Designing a minibinder for an acidic face of kinesin light chain

How does a small protein grip a surface studded with carboxylates? This site, on a kinesin light chain sequence from Triparma, is mostly helical and mixes glutamates and aspartates with a few hydrophobic side chains. Burying those charges costs hydration, so a binder has to pair them or leave them in water while finding enough nonpolar surface to cover.

The target sequence: MVGALGEENVVTLNTLNQLGTELKDNEELEEARKVLERCLAGREMVLGENHTQTLMTVDILGGVYQKLEDYEKALEYHESVEGD

The starting binder, 93 residues long: SKTMTAKDERRELFNIGIFKYRARRIKSAIEEKLAKDGPDPKLEKALRKINRALSYSDSELMAMAREYKARGKEFKKEEYFGINFKEIIELLQ

In silico complex, binder last:
């Protein structure tokens, strides 16, 4: 029923958080970021900014951002070595 | 390289932002829990570490990152300030 109204609910948000985590673990980092940002916005609205589930999404998303920076740096190293 | 490039500085400024955002979110949650539940030595210790970290400006943290780079090291903010975000979140449950 909640999905028919277009609003996020706790079950949908739990699914988004798990999907985002799985995408992160699969190195699909841009898609993980999108999913987790949606999850974070929904959890902030439904559970509040200080809820432990909301803070867990913040933590996972922070790791995704850091991995996105590491991935870009790894690509730069790879190109530098092969340009030899 | 022993010197941060403009690209290195953009990356570090971004990482400083992520670190401070996580720190501020956790700070708010600790303060709320202490207000509701009363004193908790573990949360109070965590709060002190977070407040110390947040007392540094972005430019001060960047200067530290440059100094670490000059020594061939990476400035790892969580390690430096003794902050473990996952562990603190567990304390909040």
């Amino acid at each position: 029923m909640v999905g028919a109204l277009g609003e996020e609910n706790v079950v949908t948000l739990n699914t988004l958080n798990q999907l985002g985590t799985e995408l992160k673990d699969n190195e699909e980092l841009e898609e993980a970021r999108k999913v987790l940002e949606r999850c974070l916005a929904g959890r902030e609205m439904v559970l509040g900014e200080n809820h432990t589930q909301t803070l867990m999404t913040v933590d996972i998303l922070g790791g995704v951002y850091q991995k996105l920076e590491d991935y870009e740096k790894a690509l730069e190293y790879h190109e530098s070595v092969e340009g030899d | 390289s022993k010197t941060m490039t403009a690209k290195d500085e953009r990356r570090e400024l971004f990482n400083i932002g992520i670190f401070k955002y996580r720190a501020r979110r956790i700070k708010s949650a600790i303060e709320e829990k202490l207000a509701k539940d009363g004193p908790d030595p573990k949360l109070e210790k965590a709060l002190r570490k977070i407040n110390r970290a947040l007392s540094y400006s972005d430019s001060e943290l960047m200067a530290m990152a440059r100094e670490y780079k000059a020594r061939g090291k990476e400035f790892k903010k969580e390690e430096y300030f003794g902050i473990n975000f996952k562990e603190i979140i567990e304390l909040l449950q």

Nothing here has been tested at the bench, and every structure and outcome comes from a model that predicts structures.

The binder lays its first helix across the site. At one end, its K7 and R11 pair with target glutamates. In the middle, its F14 and I18 lie against target Y65, its Y21 against V58, and its R22 pairs with D59. Further along, its R25, S28, A29 and E32 meet target E44 and the loop carrying E49 and N50. Binder I89, in the fifth helix, and the terminal Q93 reach the patch around target L55 and T52. Each mutant is built on the current lead and compared with it, beginning with this design.

1. F14L/R25Y/A29M ranks far worse, and the model can no longer place the binder reliably. In the lead, R25 forms a salt bridge with target E44 and a hydrogen bond to the backbone of E49. Tyrosine cannot supply that positive charge. The mutant also removes the ring that lies on target Y65 and E69, and puts a long methionine where a small alanine meets target N50. Any of these could contribute.

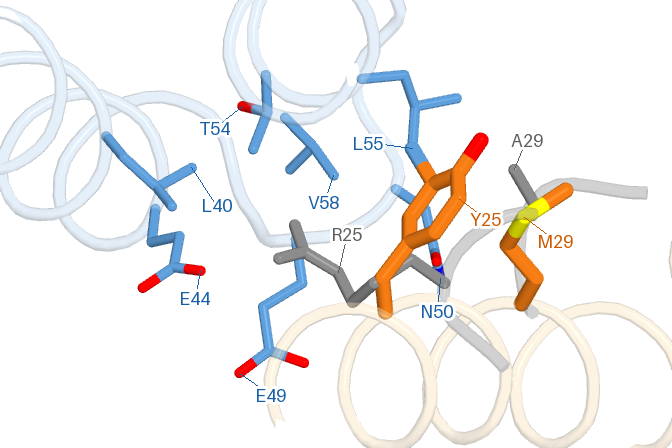
R25Y and A29M near target E44, E49 and N50, with old side chains in gray, new ones in orange and target residues in blue. Dashes in these pictures mark polar contacts in a single prediction; the text goes by what most predictions agree on, which may be fewer bonds.

2. R11H/R25Y/A29E is also predicted to be very harmful, leaving the binding mode uncertain. Binder R11 had paired with target E69 and E76, and histidine is shorter and mostly neutral. With R25 gone too and a glutamate added, the helix becomes less positive against an acidic surface, which may explain the drop.

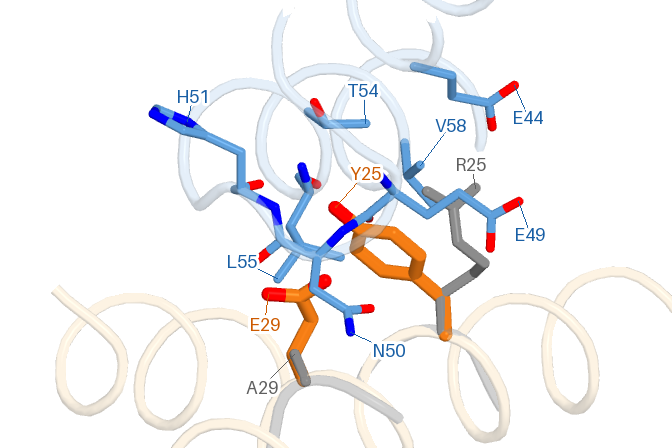
R25Y and A29E, overlaid on the earlier design's pose, near target E44, E49 and N50.

3. K7M/E32D/I89M is much less likely to bind, by the model, which finds no convincing arrangement for the pair. Binder K7 had formed salt bridges with target E72 and E76, E32 had hydrogen-bonded to N50, and I89 had rested on L55 and D59. The edits remove a charge, shorten a reach and trade a branched side chain for a flexible one, and their effects cannot be separated.

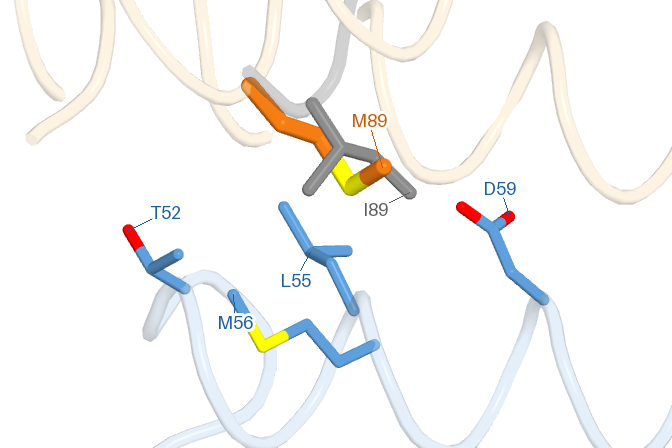
I89M beside target T52, L55, M56 and D59.

4. With R11H/F14H/R25F, the design ranks far worse and has no dependable docked structure. Both arginines are again replaced, and the binder's ring against target Y65 becomes smaller and more polar. Phenylalanine at 25 offers neither a charge for target E44 nor a side-chain donor for the E49 backbone. Every mutant lacking R25 has so far fallen sharply, though always with other edits present.

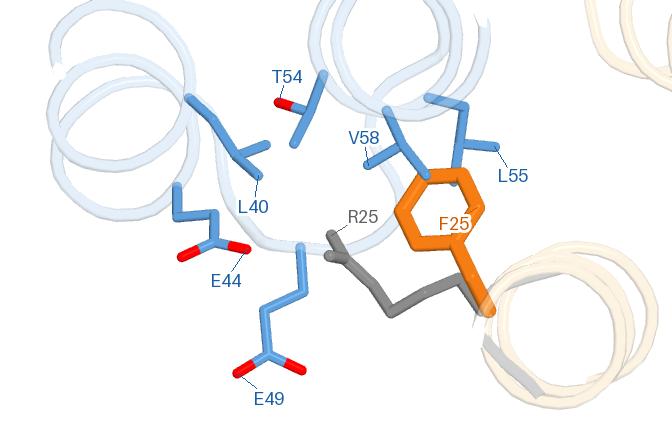
R25F, superimposed on the earlier design's pose, with target E44, E49 and V58.

5. K7E/M62L ranks better and becomes the current lead. The contacts do not explain why. Binder position 7 gives up its salt bridges with target E72 and E76 and now puts a negative charge near E76, while binder position 62, in the third helix, has no consistent contact with the target before or after. Neither edit can claim the gain alone, but the K7 salt bridges are evidently dispensable here.

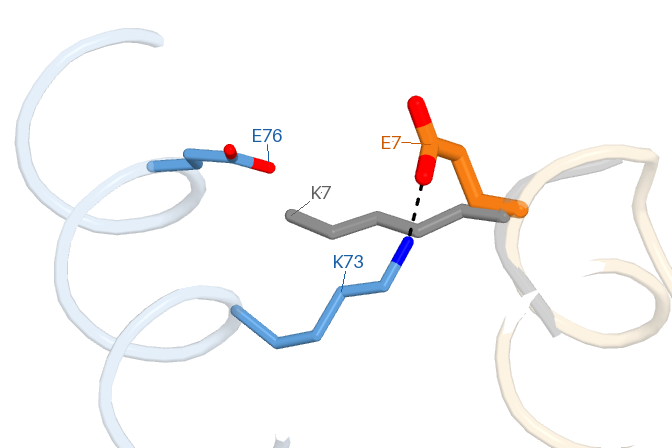
K7E near target K73 and E76, with the old binder laid onto the new pose.

6. The model finds R11N/Y21R/A29R strongly harmful and cannot settle on a complex. In the current lead, R11 pairs with target D70 and lies along K73, a job for which asparagine is short and uncharged. The new arginines replace the ring on target V58 and the small alanine against N50. The binder's net charge rises, so positive charge in general does not seem to be enough.

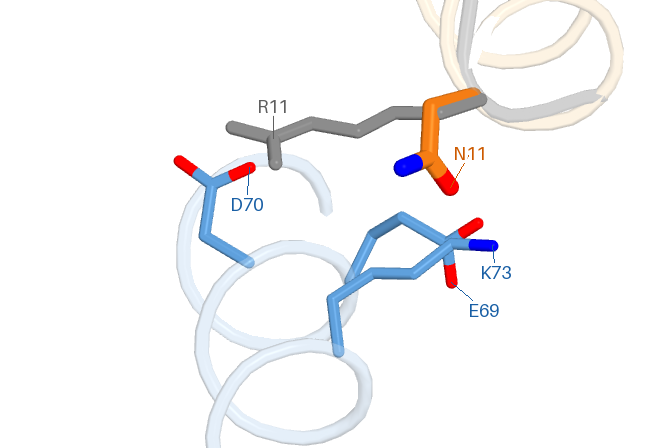
R11N, overlaid on the earlier design's pose, beside target E69, D70 and K73.

7. K2N/R22L/S28N is predicted to be helpful and takes over as the current lead. Binder position 22 trades its salt bridge with target D59 for leucine contacts with V58 and D59. A nonpolar side chain may suit this spot beside a valine, though the credit is shared among the edits. Binder N28 only grazes target N50, where serine made a hydrogen bond, and position 2 has no lasting contact either way. Binder R25 also loses its contact with target V58, and I26 its contact with L55.

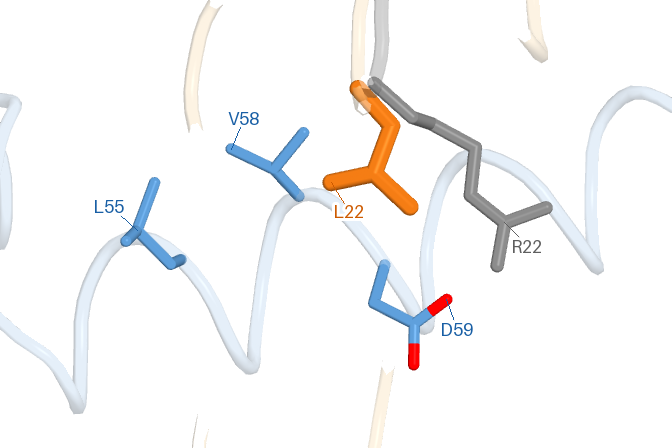
R22L among target L55, V58 and D59.

8. N15L, on its own, ranks far worse. Binder N15 only brushes target Q66, whereas leucine presses against it. Elsewhere, binder I18 loses contact with target G62 and binder E78 comes near the similarly charged D59, although R25 gains contact with target E49 and Q93 with M56. Leucine may crowd a polar amide it cannot hydrogen-bond to and nudge the helix out of position. Closer contact need not mean a better design.

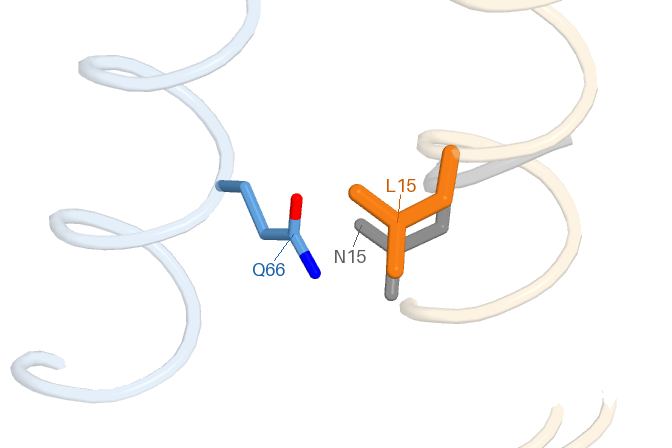
N15L next to target Q66.

9. E32V is predicted to be harmless, but brings no gain, so the lead stays. Valine loses the glutamate's hydrogen bond to target N50 and hardly reaches that residue. Meanwhile binder N28 picks up a hydrogen bond to N50, and R11 a salt bridge with target D70, which may compensate.

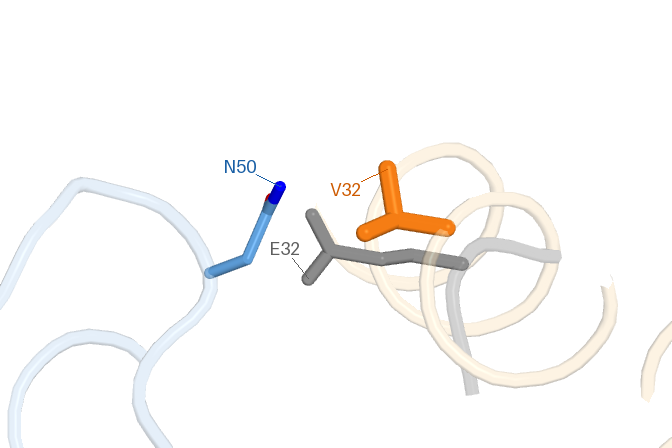
E32V beside target N50.

10. L22I makes the design more likely to bind, by the model, and is carried forward as the current lead. Isoleucine touches target V58, D59 and G62 only lightly, where leucine sat firmly against V58 and D59. Binder R25 regains its contact with V58, and R11 pairs with target D70. Because isoleucine branches closer to the backbone, it may leave room for its neighbors to settle. The benefit seems to come from shape, since the two side chains are the same size.

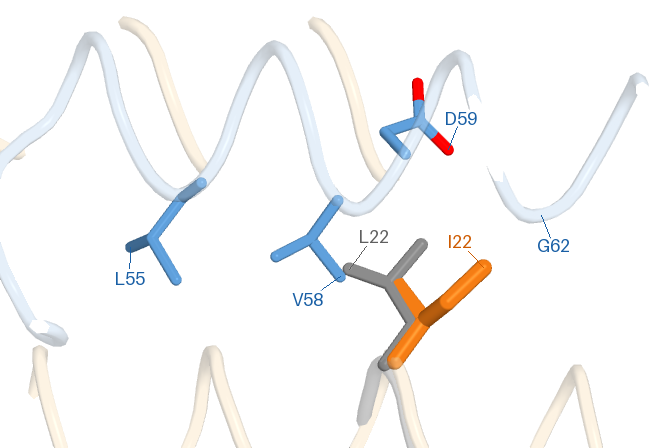
L22I with target L55, V58, D59 and G62.

11. E90F leaves the ranking about where it is and is not kept. Binder E90 merely skims target M56, and the phenylalanine makes no persistent contact with the target. A hydrophobic ring appears to add little if it finds no partner. The salt bridge between binder R10 and target E69 also disappears, at no evident net cost.

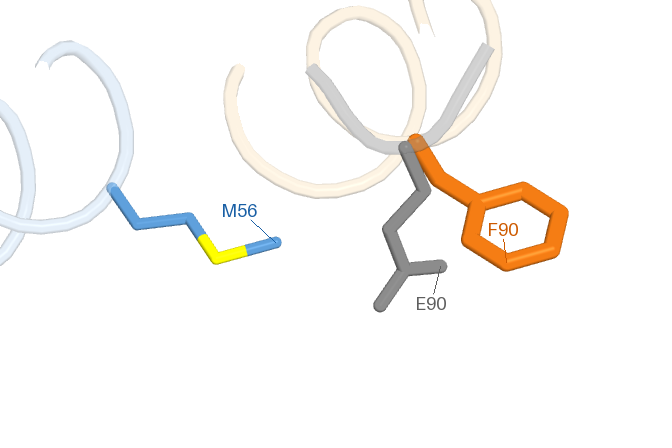
E90F near target M56.

12. R10Q is predicted to be neutral, and the lead is unchanged. Glutamine gives up the salt bridge with target E69 and makes only glancing contact with K73. Binder D8 loses its pairing with K73, while binder R11 no longer holds its positive charge near that lysine. These changes may offset each other, or such ion pairs may be worth little when water competes for them.

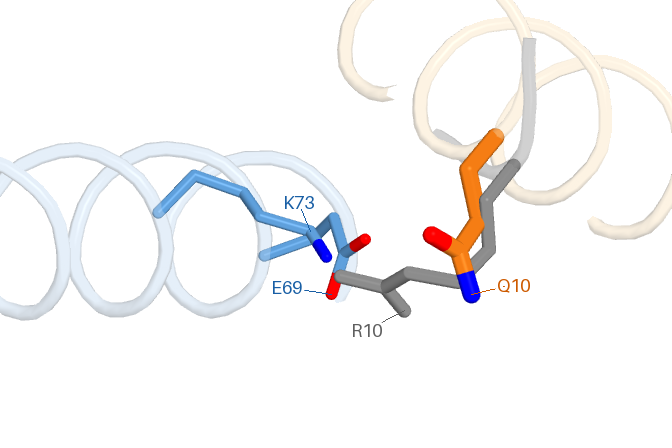
R10Q near target E69 and K73.

13. Y21F/I22A ranks far worse. Binder F21 still lies on target V58, but A22 scarcely touches V58 and no longer reaches D59 or G62. Binder R25 shifts from V58 toward E49, I18 loses target Q66, R11 loses its salt bridge with D70, and binder E78 approaches target D59. Alanine may be too small to support the helix here, though the loss of the tyrosine hydroxyl could also matter.

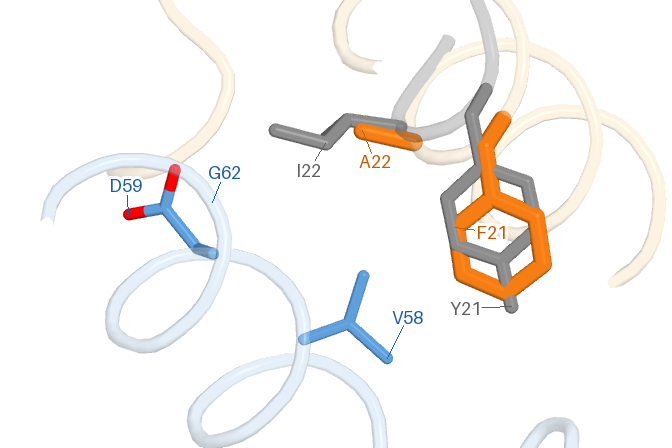
Y21F and I22A facing target V58, D59 and G62.

14. The model treats R11Y/Q93D as harmless, with no improvement to carry forward. Binder Y11 lies across target E69, D70 and K73, losing the salt bridge with D70 but also the repulsion from K73. Binder D93 keeps its contact with target T52 and adds a hydrogen bond. Position 11 can therefore do without a charge, at least in this pairing. Binder E78 again approaches target D59, so that repulsion alone is unlikely to explain the drops in mutants 8 and 13.

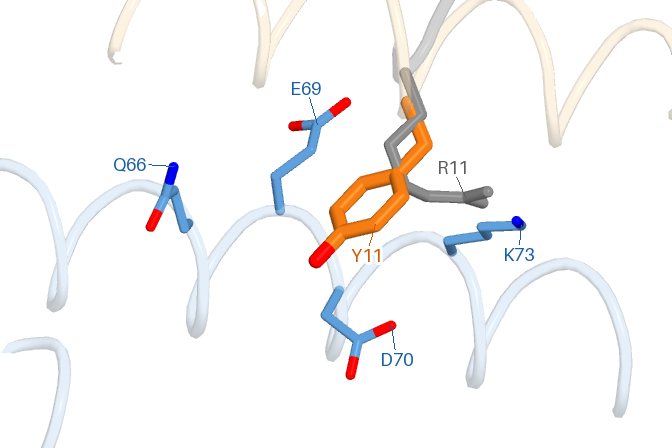
R11Y against target Q66, E69, D70 and K73.

15. F14Q ranks about the same, so the lead stands. Glutamine keeps the contact with target E69 but lets go of Y65, and binder R11 loses contact with target K73. The aromatic pairing looks less important than its appearance suggests, perhaps because a polar side chain is a reasonable neighbor for a glutamate.

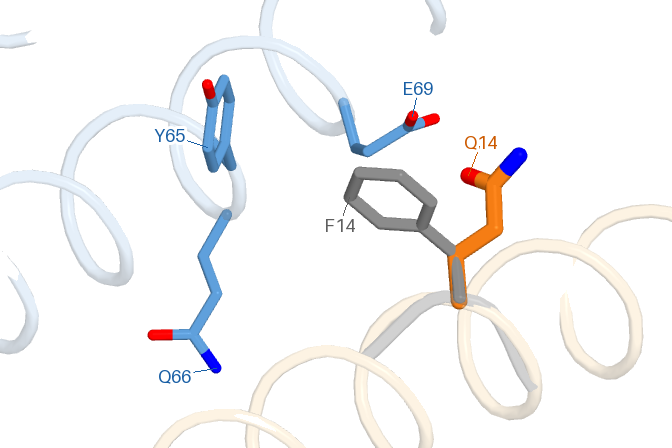
F14Q beside target Y65, Q66 and E69.

16. R25Q/F85L is far less likely to bind, by the model, and its position on the target becomes uncertain. In the lead, R25 pairs with target E44, donates a hydrogen bond to the E49 backbone and rests on V58, while binder F85 only brushes target D59. Glutamine can donate hydrogen bonds but lacks arginine's charge and length. Losing R25 is the likelier cause, although F85L could disturb the binder's own fold.

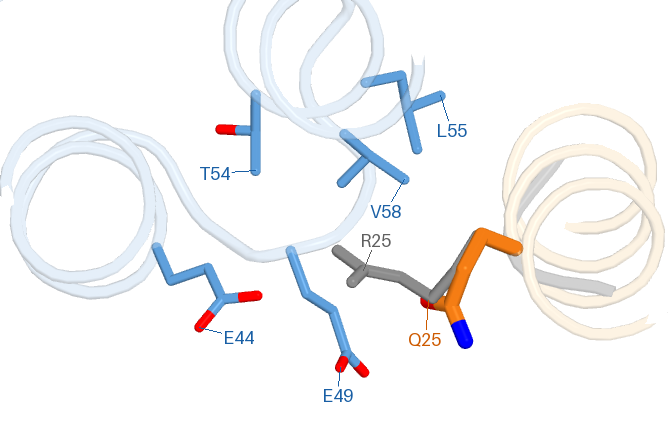
R25Q, superimposed on the earlier design's pose, near target E44, E49 and V58.

17. N15L/A29H is predicted to be very harmful, with no trustworthy placement of the binder. Histidine adds bulk where alanine sits against target N50, and leucine again replaces the asparagine beside target Q66. N15L caused a large drop by itself on an earlier lead, so this mutant says little about A29H alone.

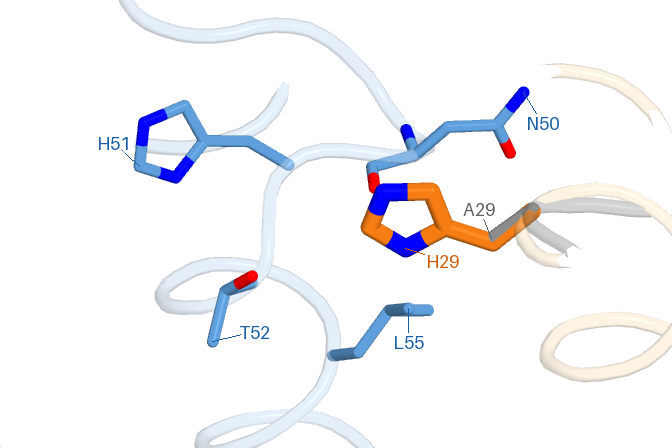
A29H, overlaid on the earlier design's pose, near target N50, H51, T52 and L55.

The best design overall is mutant 10, which carries K2N/K7E/R22I/S28N/M62L relative to the start. It ranks far better than the starting binder, and the model is confident of its interface.

The final sequence: SNTMTAEDERRELFNIGIFKYIARRIKNAIEEKLAKDGPDPKLEKALRKINRALSYSDSELLAMAREYKARGKEFKKEEYFGINFKEIIELLQ

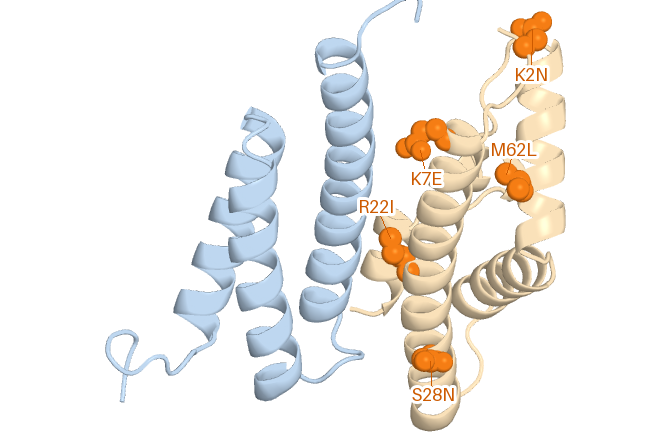
The final complex, with the target in pale blue, the binder in pale orange and the side chains that differ from the start as orange spheres.

What does this target want from a binder? The predictions favor an arginine at binder position 25, where one side chain can serve target E44, the E49 backbone and V58. Every replacement comes with a large drop, though none is tested alone. At 22 they favor a medium-sized hydrophobic residue, with isoleucine ahead of leucine. Around it, the best design keeps binder Y21 on target V58, I18 against G62, Y65 and Q66, and I89 on T52, L55 and M56. Keeping a small alanine at 29, against target N50, looks prudent, although the larger residues there always come with other edits.

The model is more permissive at binder positions 7, 10, 11, 14, 32, 90 and 93, where some substitutions remove a salt bridge, hydrogen bond or ring without a net penalty. It argues against leucine at 15, beside target Q66, against shrinking 22 while removing the hydroxyl at 21, and against adding charge or hydrophobic bulk without a suitable partner. On this acidic face, the predictions favor a well-placed arginine and a good fit around target V58 over pairing every available carboxylate.